Interviewer: Which surface of the target does this binder cover?

Designer: Mostly a helical stretch where arginines flank a small uncharged patch, along with nearby loops. The target is a sporulation initiation factor Spo0A C-terminal domain-containing protein from unclassified Oscillospiraceae, and the 83-residue minibinder meets it mainly through its second and third helices. Every structure and binding effect discussed here is predicted, not measured.

Interviewer: The target sequence is: MTEKELLKKLGIWPNLSGYQYLLKGFELIRENSDYLQCVTKRLYPDIGKAYKARWPSVERAIRTCVISCWERGNRDFLNEMAGYPLRERPTVSEFFSIAWVYLCREEQKERNRKTGNSKDG

The starting binder is: NPLDVDETEKILNYLFGDDPVLKELVNIFISFARNGDYEQALDQIKFLIIVVKEDEEDPELREIYVAVAEKIAEKVERAVASQ

Backbone model:
Amino acid sequence: MTEKELLKKLGIWPNLSGYQYLLKGFELIRENSDYLQCVTKRLYPDIGKAYKARWPSVERAIRTCVISCWERGNRDFLNEMAGYPLRERPTVSEFFSIAWVYLCREEQKERNRKTGNSKDG
Amino acid sequence: NPLDVDETEKILNYLFGDDPVLKELVNIFISFARNGDYEQALDQIKFLIIVVKEDEEDPELREIYVAVAEKIAEKVERAVASQ
């Protein structure tokens, strides 16, 4: 599952500027997962550099996407990604962590399926 | 037509046009409303109200902004009903 497919399934659409910021955020995290530990100091500013946006505006635009997902998107899929029913809307940092772990697990499943049938069961 | 889209755009840009996030949501709403996609416009104005409630920390300004946007949402609801 690609990042674009994940966002589409969550009901996060390209008409929000936070969509592009999310895709850039995943690209940066894929290059260096330490970004997940430093979202305000590193992730948001580095996304902002790519789009000539200040980091608080980046965070707000991404938060709007998370609000969209929670209020009018696919909360069932968000709960599946988290592995349990979320009691409240995740923060942007929590959303990135949940989504990144899920993408990594889906990529591992796909890699195992392509390289060995005995492991897919 | 219960919704004057040009006047509504002026109102929403006056309230929210200096905020890039809220301006983006306004533009999406106005695009739906101009196209006559009133069900999608209704969903979008309701979403704008949610974001304003979350983002505006001053309770007096928040109440004013929400009241104006809710009156617009009521006009959009009537436009949906008259299709």
């Amino acid at each position: 599952m690609t990042e674009k497919e994940l966002l589409k399934k969550l009901g996060i659409w390209p008409n929000l500027s936070g969509y592009q910021y999310l895709l850039k955020g995943f690209e940066l995290i894929r290059e260096n997962s330490d970004y997940l530990q430093c979202v305000t100091k590193r992730l948001y500013p580095d996304i902002g550099k790519a789009y000539k946006a200040r980091w608080p505006s980046v965070e707000r635009a991404i938060r709007t996407c998370v609000i969209s997902c929670w209020e009018r998107g696919n909360r069932d899929f968000l709960n599946e990604m988290a592995g349990y029913p979320l009691r409240e809307r995740p923060t942007v940092s929590e959303f990135f962590s949940i989504a990144w772990v899920y993408l990594c697990r889906e990529e591992q499943k796909e890699r195992n399926r392509k390289t060995g049938n005995s492991k897919d069961g | 037509n219960p919704l004057d889209v040009d006047e509504t755009e002026k109102i929403l840009n006056y309230l929210f046009g200096d905020d890039p996030v809220l301006k983006e949501l306004v533009n999406i709403f106005i695009s739906f409303a101009r196209n006559g996609d009133y069900e999608q416009a209704l969903d979008q104005i309701k979403f704008l109200i949610i974001v304003v409630k979350e983002d505006e920390e001053d309770p007096e300004l928040r109440e004013i902004y929400v009241a104006v946007a809710e009156k617009i949402a009521e006009k959009v609801e009537r436009a949906v009903a008259s299709q």

The first step puts methionine in place of the binder's Ile28. True or false: the two versions bind about equally?

Designer: False; the variant is predicted to bind worse. Ile28, in helix 2, rests against the target's Asn15, and methionine reaches Leu16 as well. The extra contact doesn't explain the loss, though a flexible chain may cost more to hold still. Isoleucine stays.

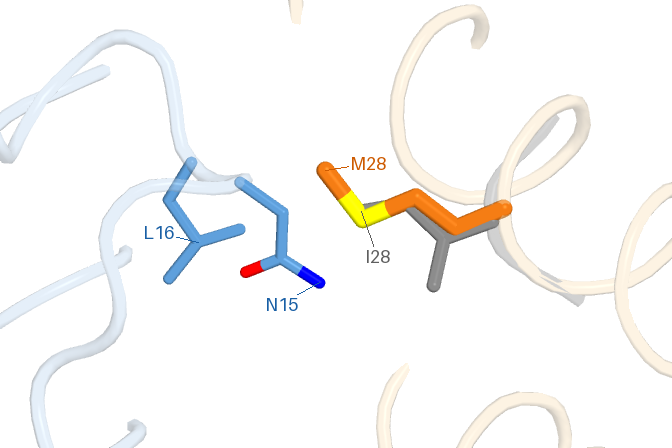
Methionine (orange) in place of binder Ile28 (gray), with target Asn15 and Leu16 (blue). In every panel, a dashed line is a polar contact in that particular model; a bond that most other predictions lack is treated as absent in the text.

Interviewer: Could leucine in place of Asp43 boost the binder's affinity?

Designer: No, predicted binding falls sharply. Asp43, in helix 3, forms a salt bridge with the target's Arg72, and the variant has no reliable docking arrangement. A greasy side chain probably makes a poor neighbor for that charge.

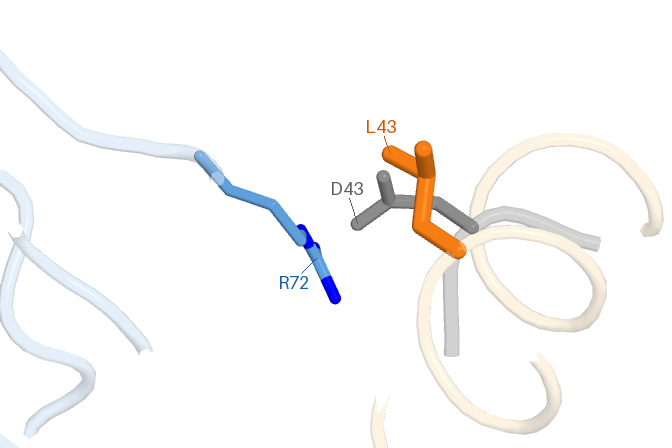
Leucine in place of Asp43, with target Arg72.

Interviewer: Does alanine in place of Val21, with proline in place of Asp55, improve binding?

Designer: No, the prediction is far worse, with no dependable placement of the binder. Val21 in helix 2 ordinarily touches the target's Arg60 and Thr64, while Asp55 in helix 3 pairs with its Arg60 and Arg63. Lost packing, lost charge or proline straining the helix could each contribute.

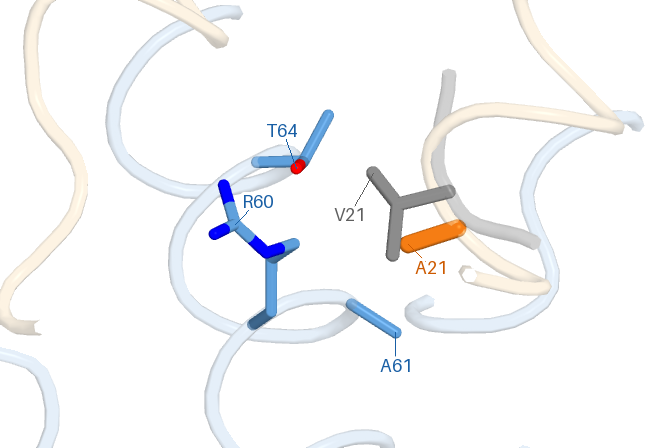
Alanine in place of Val21, with target Arg60, Ala61 and Thr64.

Interviewer: Aspartate in place of both Glu24 and Glu54 leaves binding about level. True or false?

Designer: False; modelled binding weakens. Glu24, in helix 2, lies against the target's Leu16 and Ser17 and hydrogen-bonds to Ser17's side chain and backbone. The shorter aspartate keeps only the side-chain bond. In helix 3, Asp54 retains target Ile67 and Arg89 and adds a salt bridge to Arg63. That suggests position 24 bears the cost, though neither substitution is isolated.

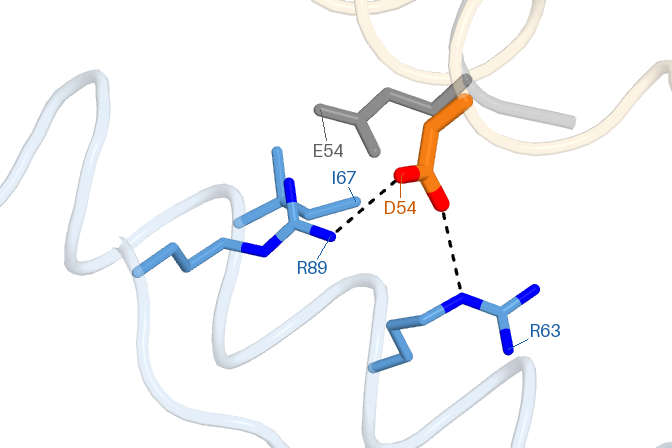
Aspartate in place of Glu54, with target Arg63, Ile67 and Arg89.

Interviewer: Could methionine in place of Ile50 strengthen binding?

Designer: No, it is expected to reduce it. Either residue sits against the target's Glu71 from helix 3, so the contacts leave this unexplained. The starting binder remains the best design so far.

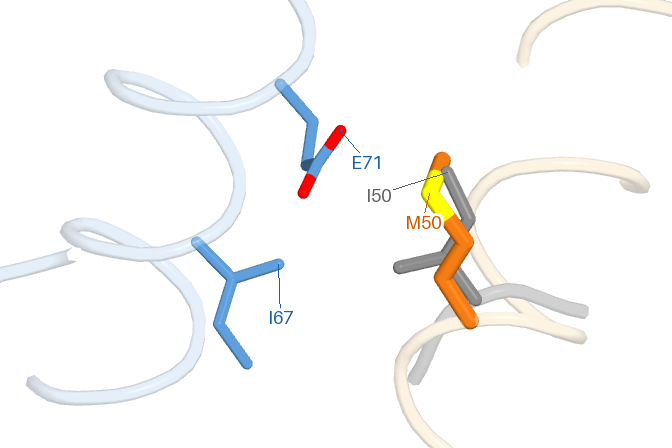
Methionine in place of Ile50, with target Ile67 and Glu71.

Interviewer: Does isoleucine in place of Val21 improve binding?

Designer: Yes, in the prediction. Isoleucine keeps valine's contacts with the target's Arg60 and Thr64 and also reaches Ala61. Its extra carbon plausibly fills a little spare room. Ile21 is carried forward.

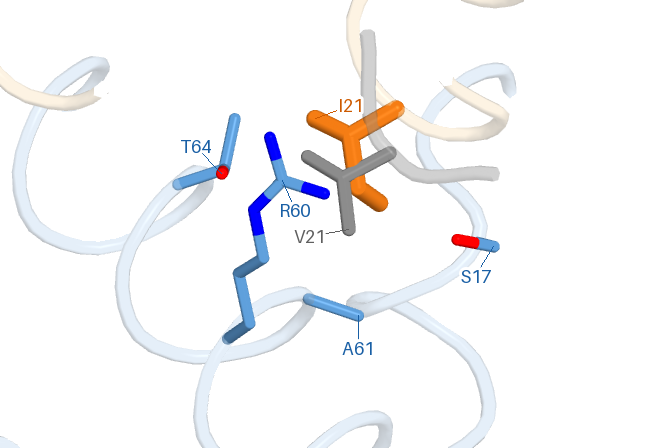
Isoleucine in place of Val21, with target Ser17, Arg60, Ala61 and Thr64.

Interviewer: With alanine in place of Glu63, the binder roughly matches the best design so far. True or false?

Designer: True, computed binding is about equal. This helix 4 position has no lasting contact with the target either way, and glutamate stays.

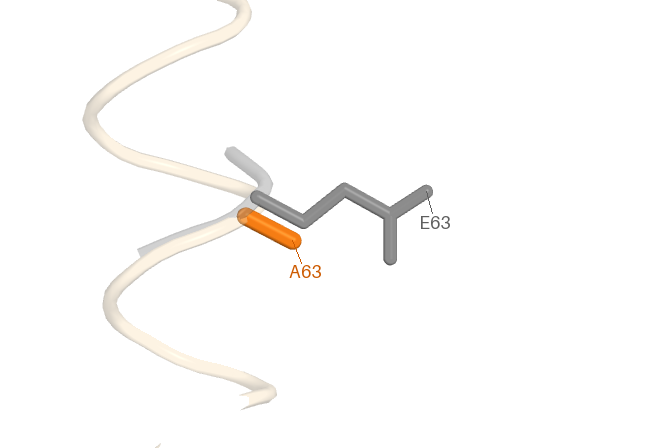
Alanine in place of Glu63, with no target residue close enough to draw.

Interviewer: Could leucine in place of Glu24 raise affinity?

Designer: No, predicted binding is far worse, and how the variant docks is uncertain. Leucine's side chain cannot make glutamate's hydrogen bonds to the target's Ser17, so bulk alone seems insufficient here.

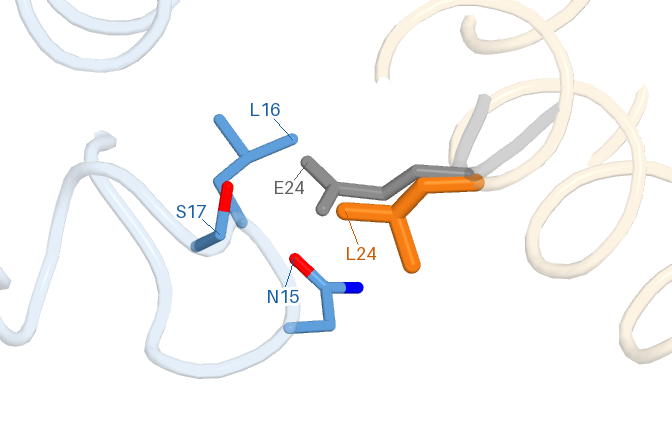
Leucine in place of Glu24, laid onto the earlier design's pose, with target Asn15, Leu16 and Ser17.

Interviewer: Does lysine in place of Glu24, with isoleucine in place of Phe47, help?

Designer: No, modelled binding worsens. Lysine still touches the target's Leu16 and Ser17, but without hydrogen bonds. Phe47, in helix 3, covers target Thr64, Ile67, Ser68 and Arg72; isoleucine gives up the first two and picks up Glu71. The binder's Asp43 also loses its salt bridge. New contacts, from binder Ile28 to target Leu16 and from binder Ile50 and Val51 to target Ile67, apparently don't compensate.

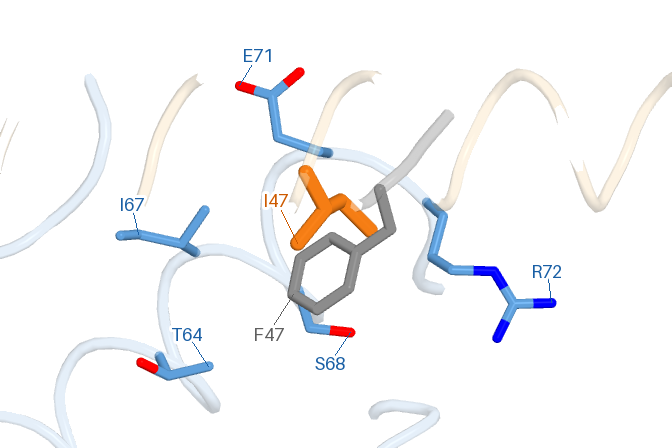
Isoleucine in place of Phe47, with target Thr64, Ile67, Ser68, Glu71 and Arg72.

Interviewer: Glycine in place of Asp43 makes little difference. True or false?

Designer: False; it is predicted to bind worse. The salt bridge to the target's Arg72 dwindles to a glancing touch. The drop is milder than with leucine, but both results suggest that the negative charge matters.

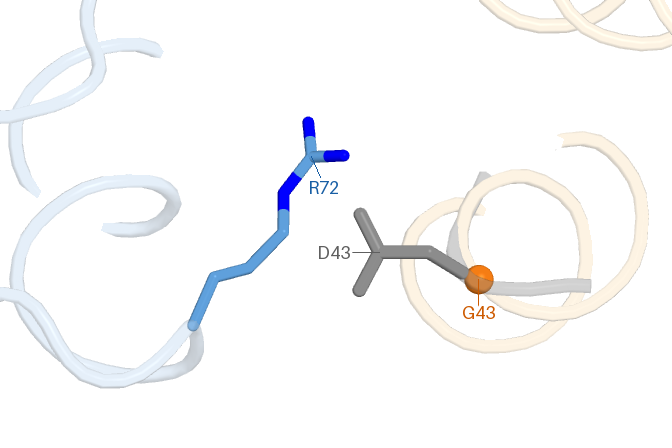
Glycine in place of Asp43, with target Arg72.

Interviewer: Could glutamate in place of Leu15 boost binding?

Designer: Yes, it is predicted to. Neither residue at this helix 1 position holds a steady contact with the target, so contacts offer no explanation. Longer-range attraction to the target's arginines is only a possibility. Glu15 joins Ile21 in the best design so far.

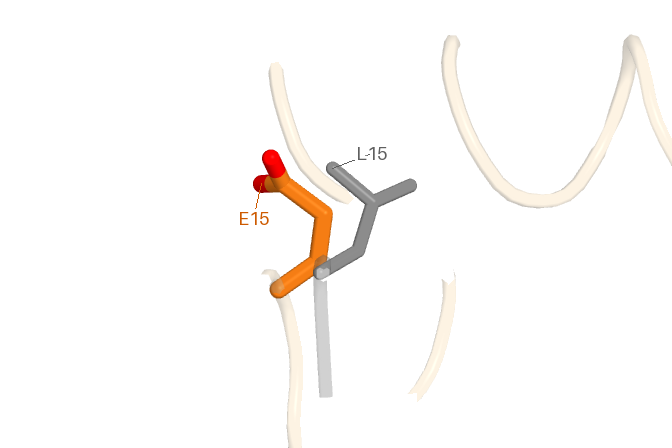
Glutamate in place of Leu15, with no target residue close enough to draw.

Interviewer: Does isoleucine in place of Val51, with alanine in place of Glu74, improve binding?

Designer: Yes, computed binding improves. Val51, in helix 3, only grazes the target's Thr64, whereas isoleucine settles against Thr64 and Ile67, although binder Ile21 loses its own Thr64 contact. Position 74, in helix 4, makes no steady contact before or after. Better nonpolar packing is a reasonable inference, but the credit belongs to the pair, and both are kept.

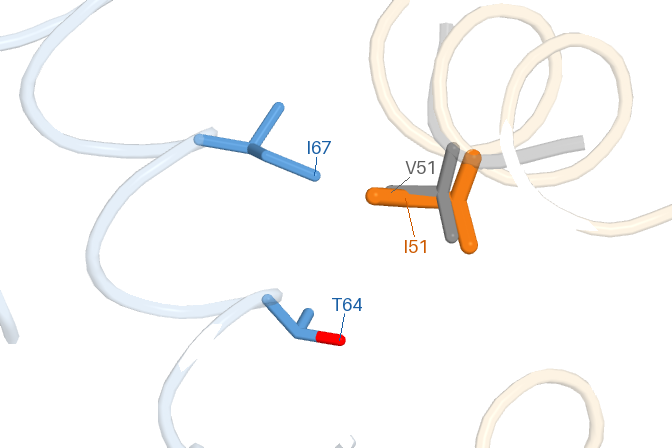
Isoleucine in place of Val51, with target Thr64 and Ile67.

Interviewer: Tyrosine in place of Phe47, with alanine in place of Asp55, leaves binding about equal. True or false?

Designer: False; the prediction is far worse, without a trustworthy bound arrangement. Tyrosine adds a hydroxyl to the ring covering the target's Thr64 and Ile67, and alanine cannot form salt bridges with its Arg60 and Arg63. Either or both could be responsible.

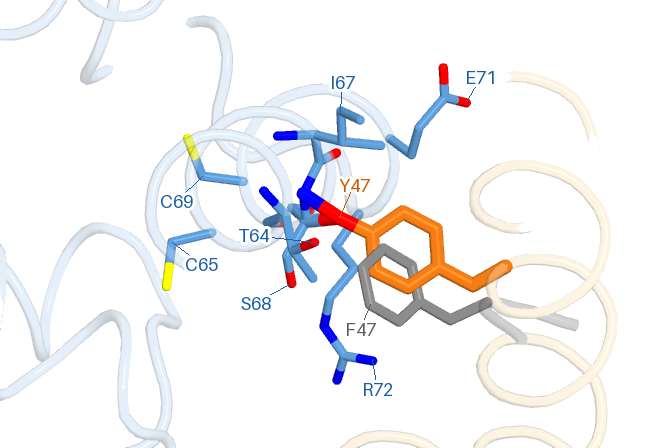
Tyrosine in place of Phe47, with target Thr64, Cys65, Ile67, Ser68, Cys69, Glu71 and Arg72.

Interviewer: Could glutamine in place of Phe47, with histidine in place of Ile50, tighten binding?

Designer: No, expected binding drops steeply, and the binder cannot be placed with confidence. The ring over the target's uncharged patch and the isoleucine against its Glu71 both give way to more polar groups, which probably pack less well. This step cannot separate their effects.

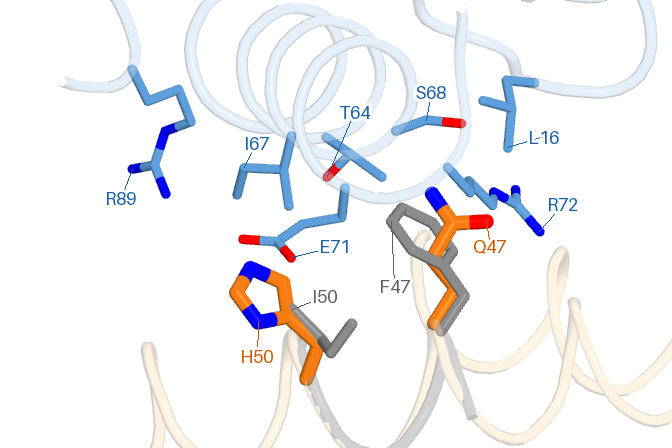
Glutamine in place of Phe47 and histidine in place of Ile50, laid onto the earlier design's pose, with target Leu16, Thr64, Ile67, Ser68, Glu71, Arg72 and Arg89.

Interviewer: Does methionine in place of Ile50 help, now that binder position 51 is isoleucine?

Designer: No, this time predicted binding is far worse. Both residues again touch the target's Glu71, so the contacts don't say why. Isoleucine's stiffer, branched shape may fit better, and it stays.

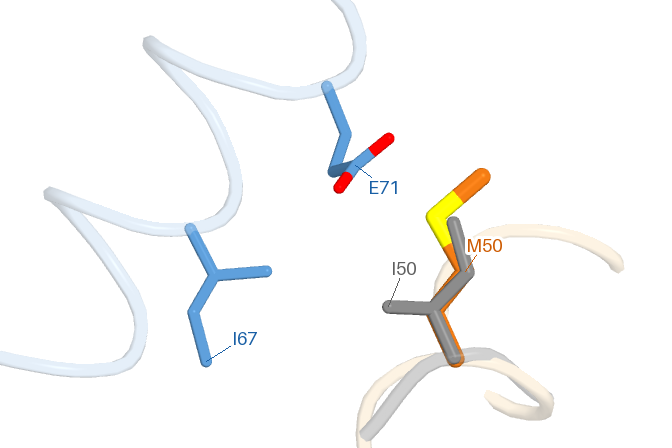
Methionine in place of Ile50, with target Ile67 and Glu71.

Interviewer: Arginine in place of the binder's Ile64 leaves binding about level. True or false?

Designer: True, as modelled. Neither side chain steadily engages the target from helix 4, and isoleucine is retained.

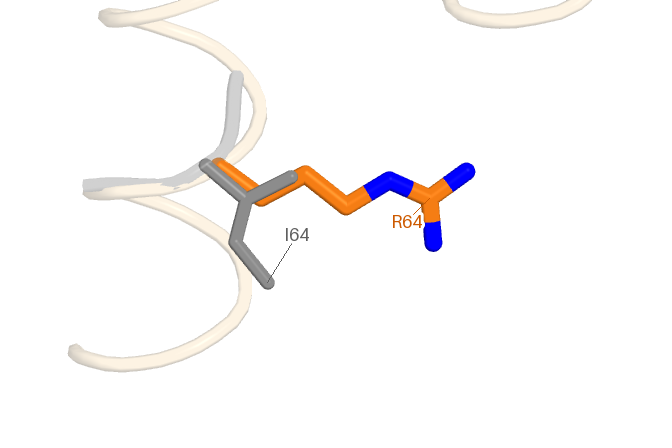
Arginine in place of Ile64, with no target residue close enough to draw.

Interviewer: Could phenylalanine in place of Leu22 boost affinity?

Designer: Yes, it is predicted to. Both residues merely brush the target's Arg60 from helix 2, but the binder's Asp55 now presses against that arginine as well as pairing with its charge. The larger ring may act indirectly by adjusting its neighbors. Phe22 is kept.

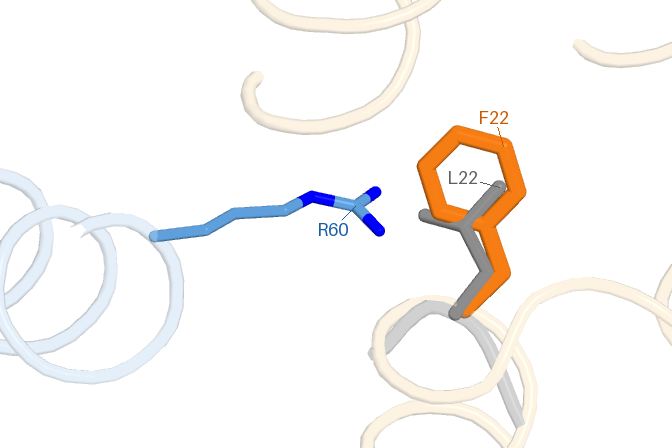
Phenylalanine in place of Leu22, with target Arg60.

Interviewer: Which design comes out best overall?

Designer: The one carrying Glu15, Ile21, Phe22, Ile51 and Ala74. It is predicted to bind far better than the start, with a confidently modelled interface.

Its sequence is: NPLDVDETEKILNYEFGDDPIFKELVNIFISFARNGDYEQALDQIKFLIIIVKEDEEDPELREIYVAVAEKIAAKVERAVASQ

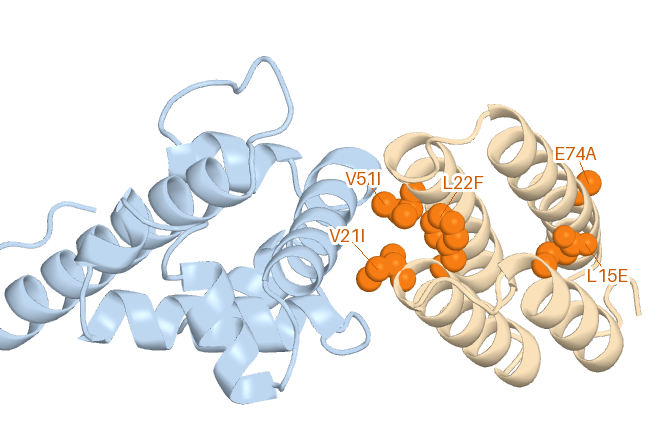
The final complex, with the target pale blue, the binder pale orange and side chains that differ from the start as orange spheres.

Interviewer: What does this target want from a binder?

Designer: The predictions favor a nonpolar center: Phe47 over the target's Thr64, Ile67, Ser68 and Arg72, with isoleucines at binder positions 21, 28, 50 and 51. Around it, they favor acids facing arginines. Binder Asp19 and Asp55 pair with target Arg60, Asp55 also with Arg63, Glu54 with Arg89, and Asp43 with Arg72, which binder Gln44 also hydrogen-bonds. At binder position 24, glutamate seems to offer both the reach and the hydrogen bonding that suit target Ser17. The binder's Glu15 and Phe22 help despite little or no direct contact.

The predictions argue against replacing Glu24, removing the charge from Asp43, or using methionine at 28 or 50. Every step that alters Phe47 or Asp55 also fares worse, though always alongside another substitution, so keeping both is the cautious reading.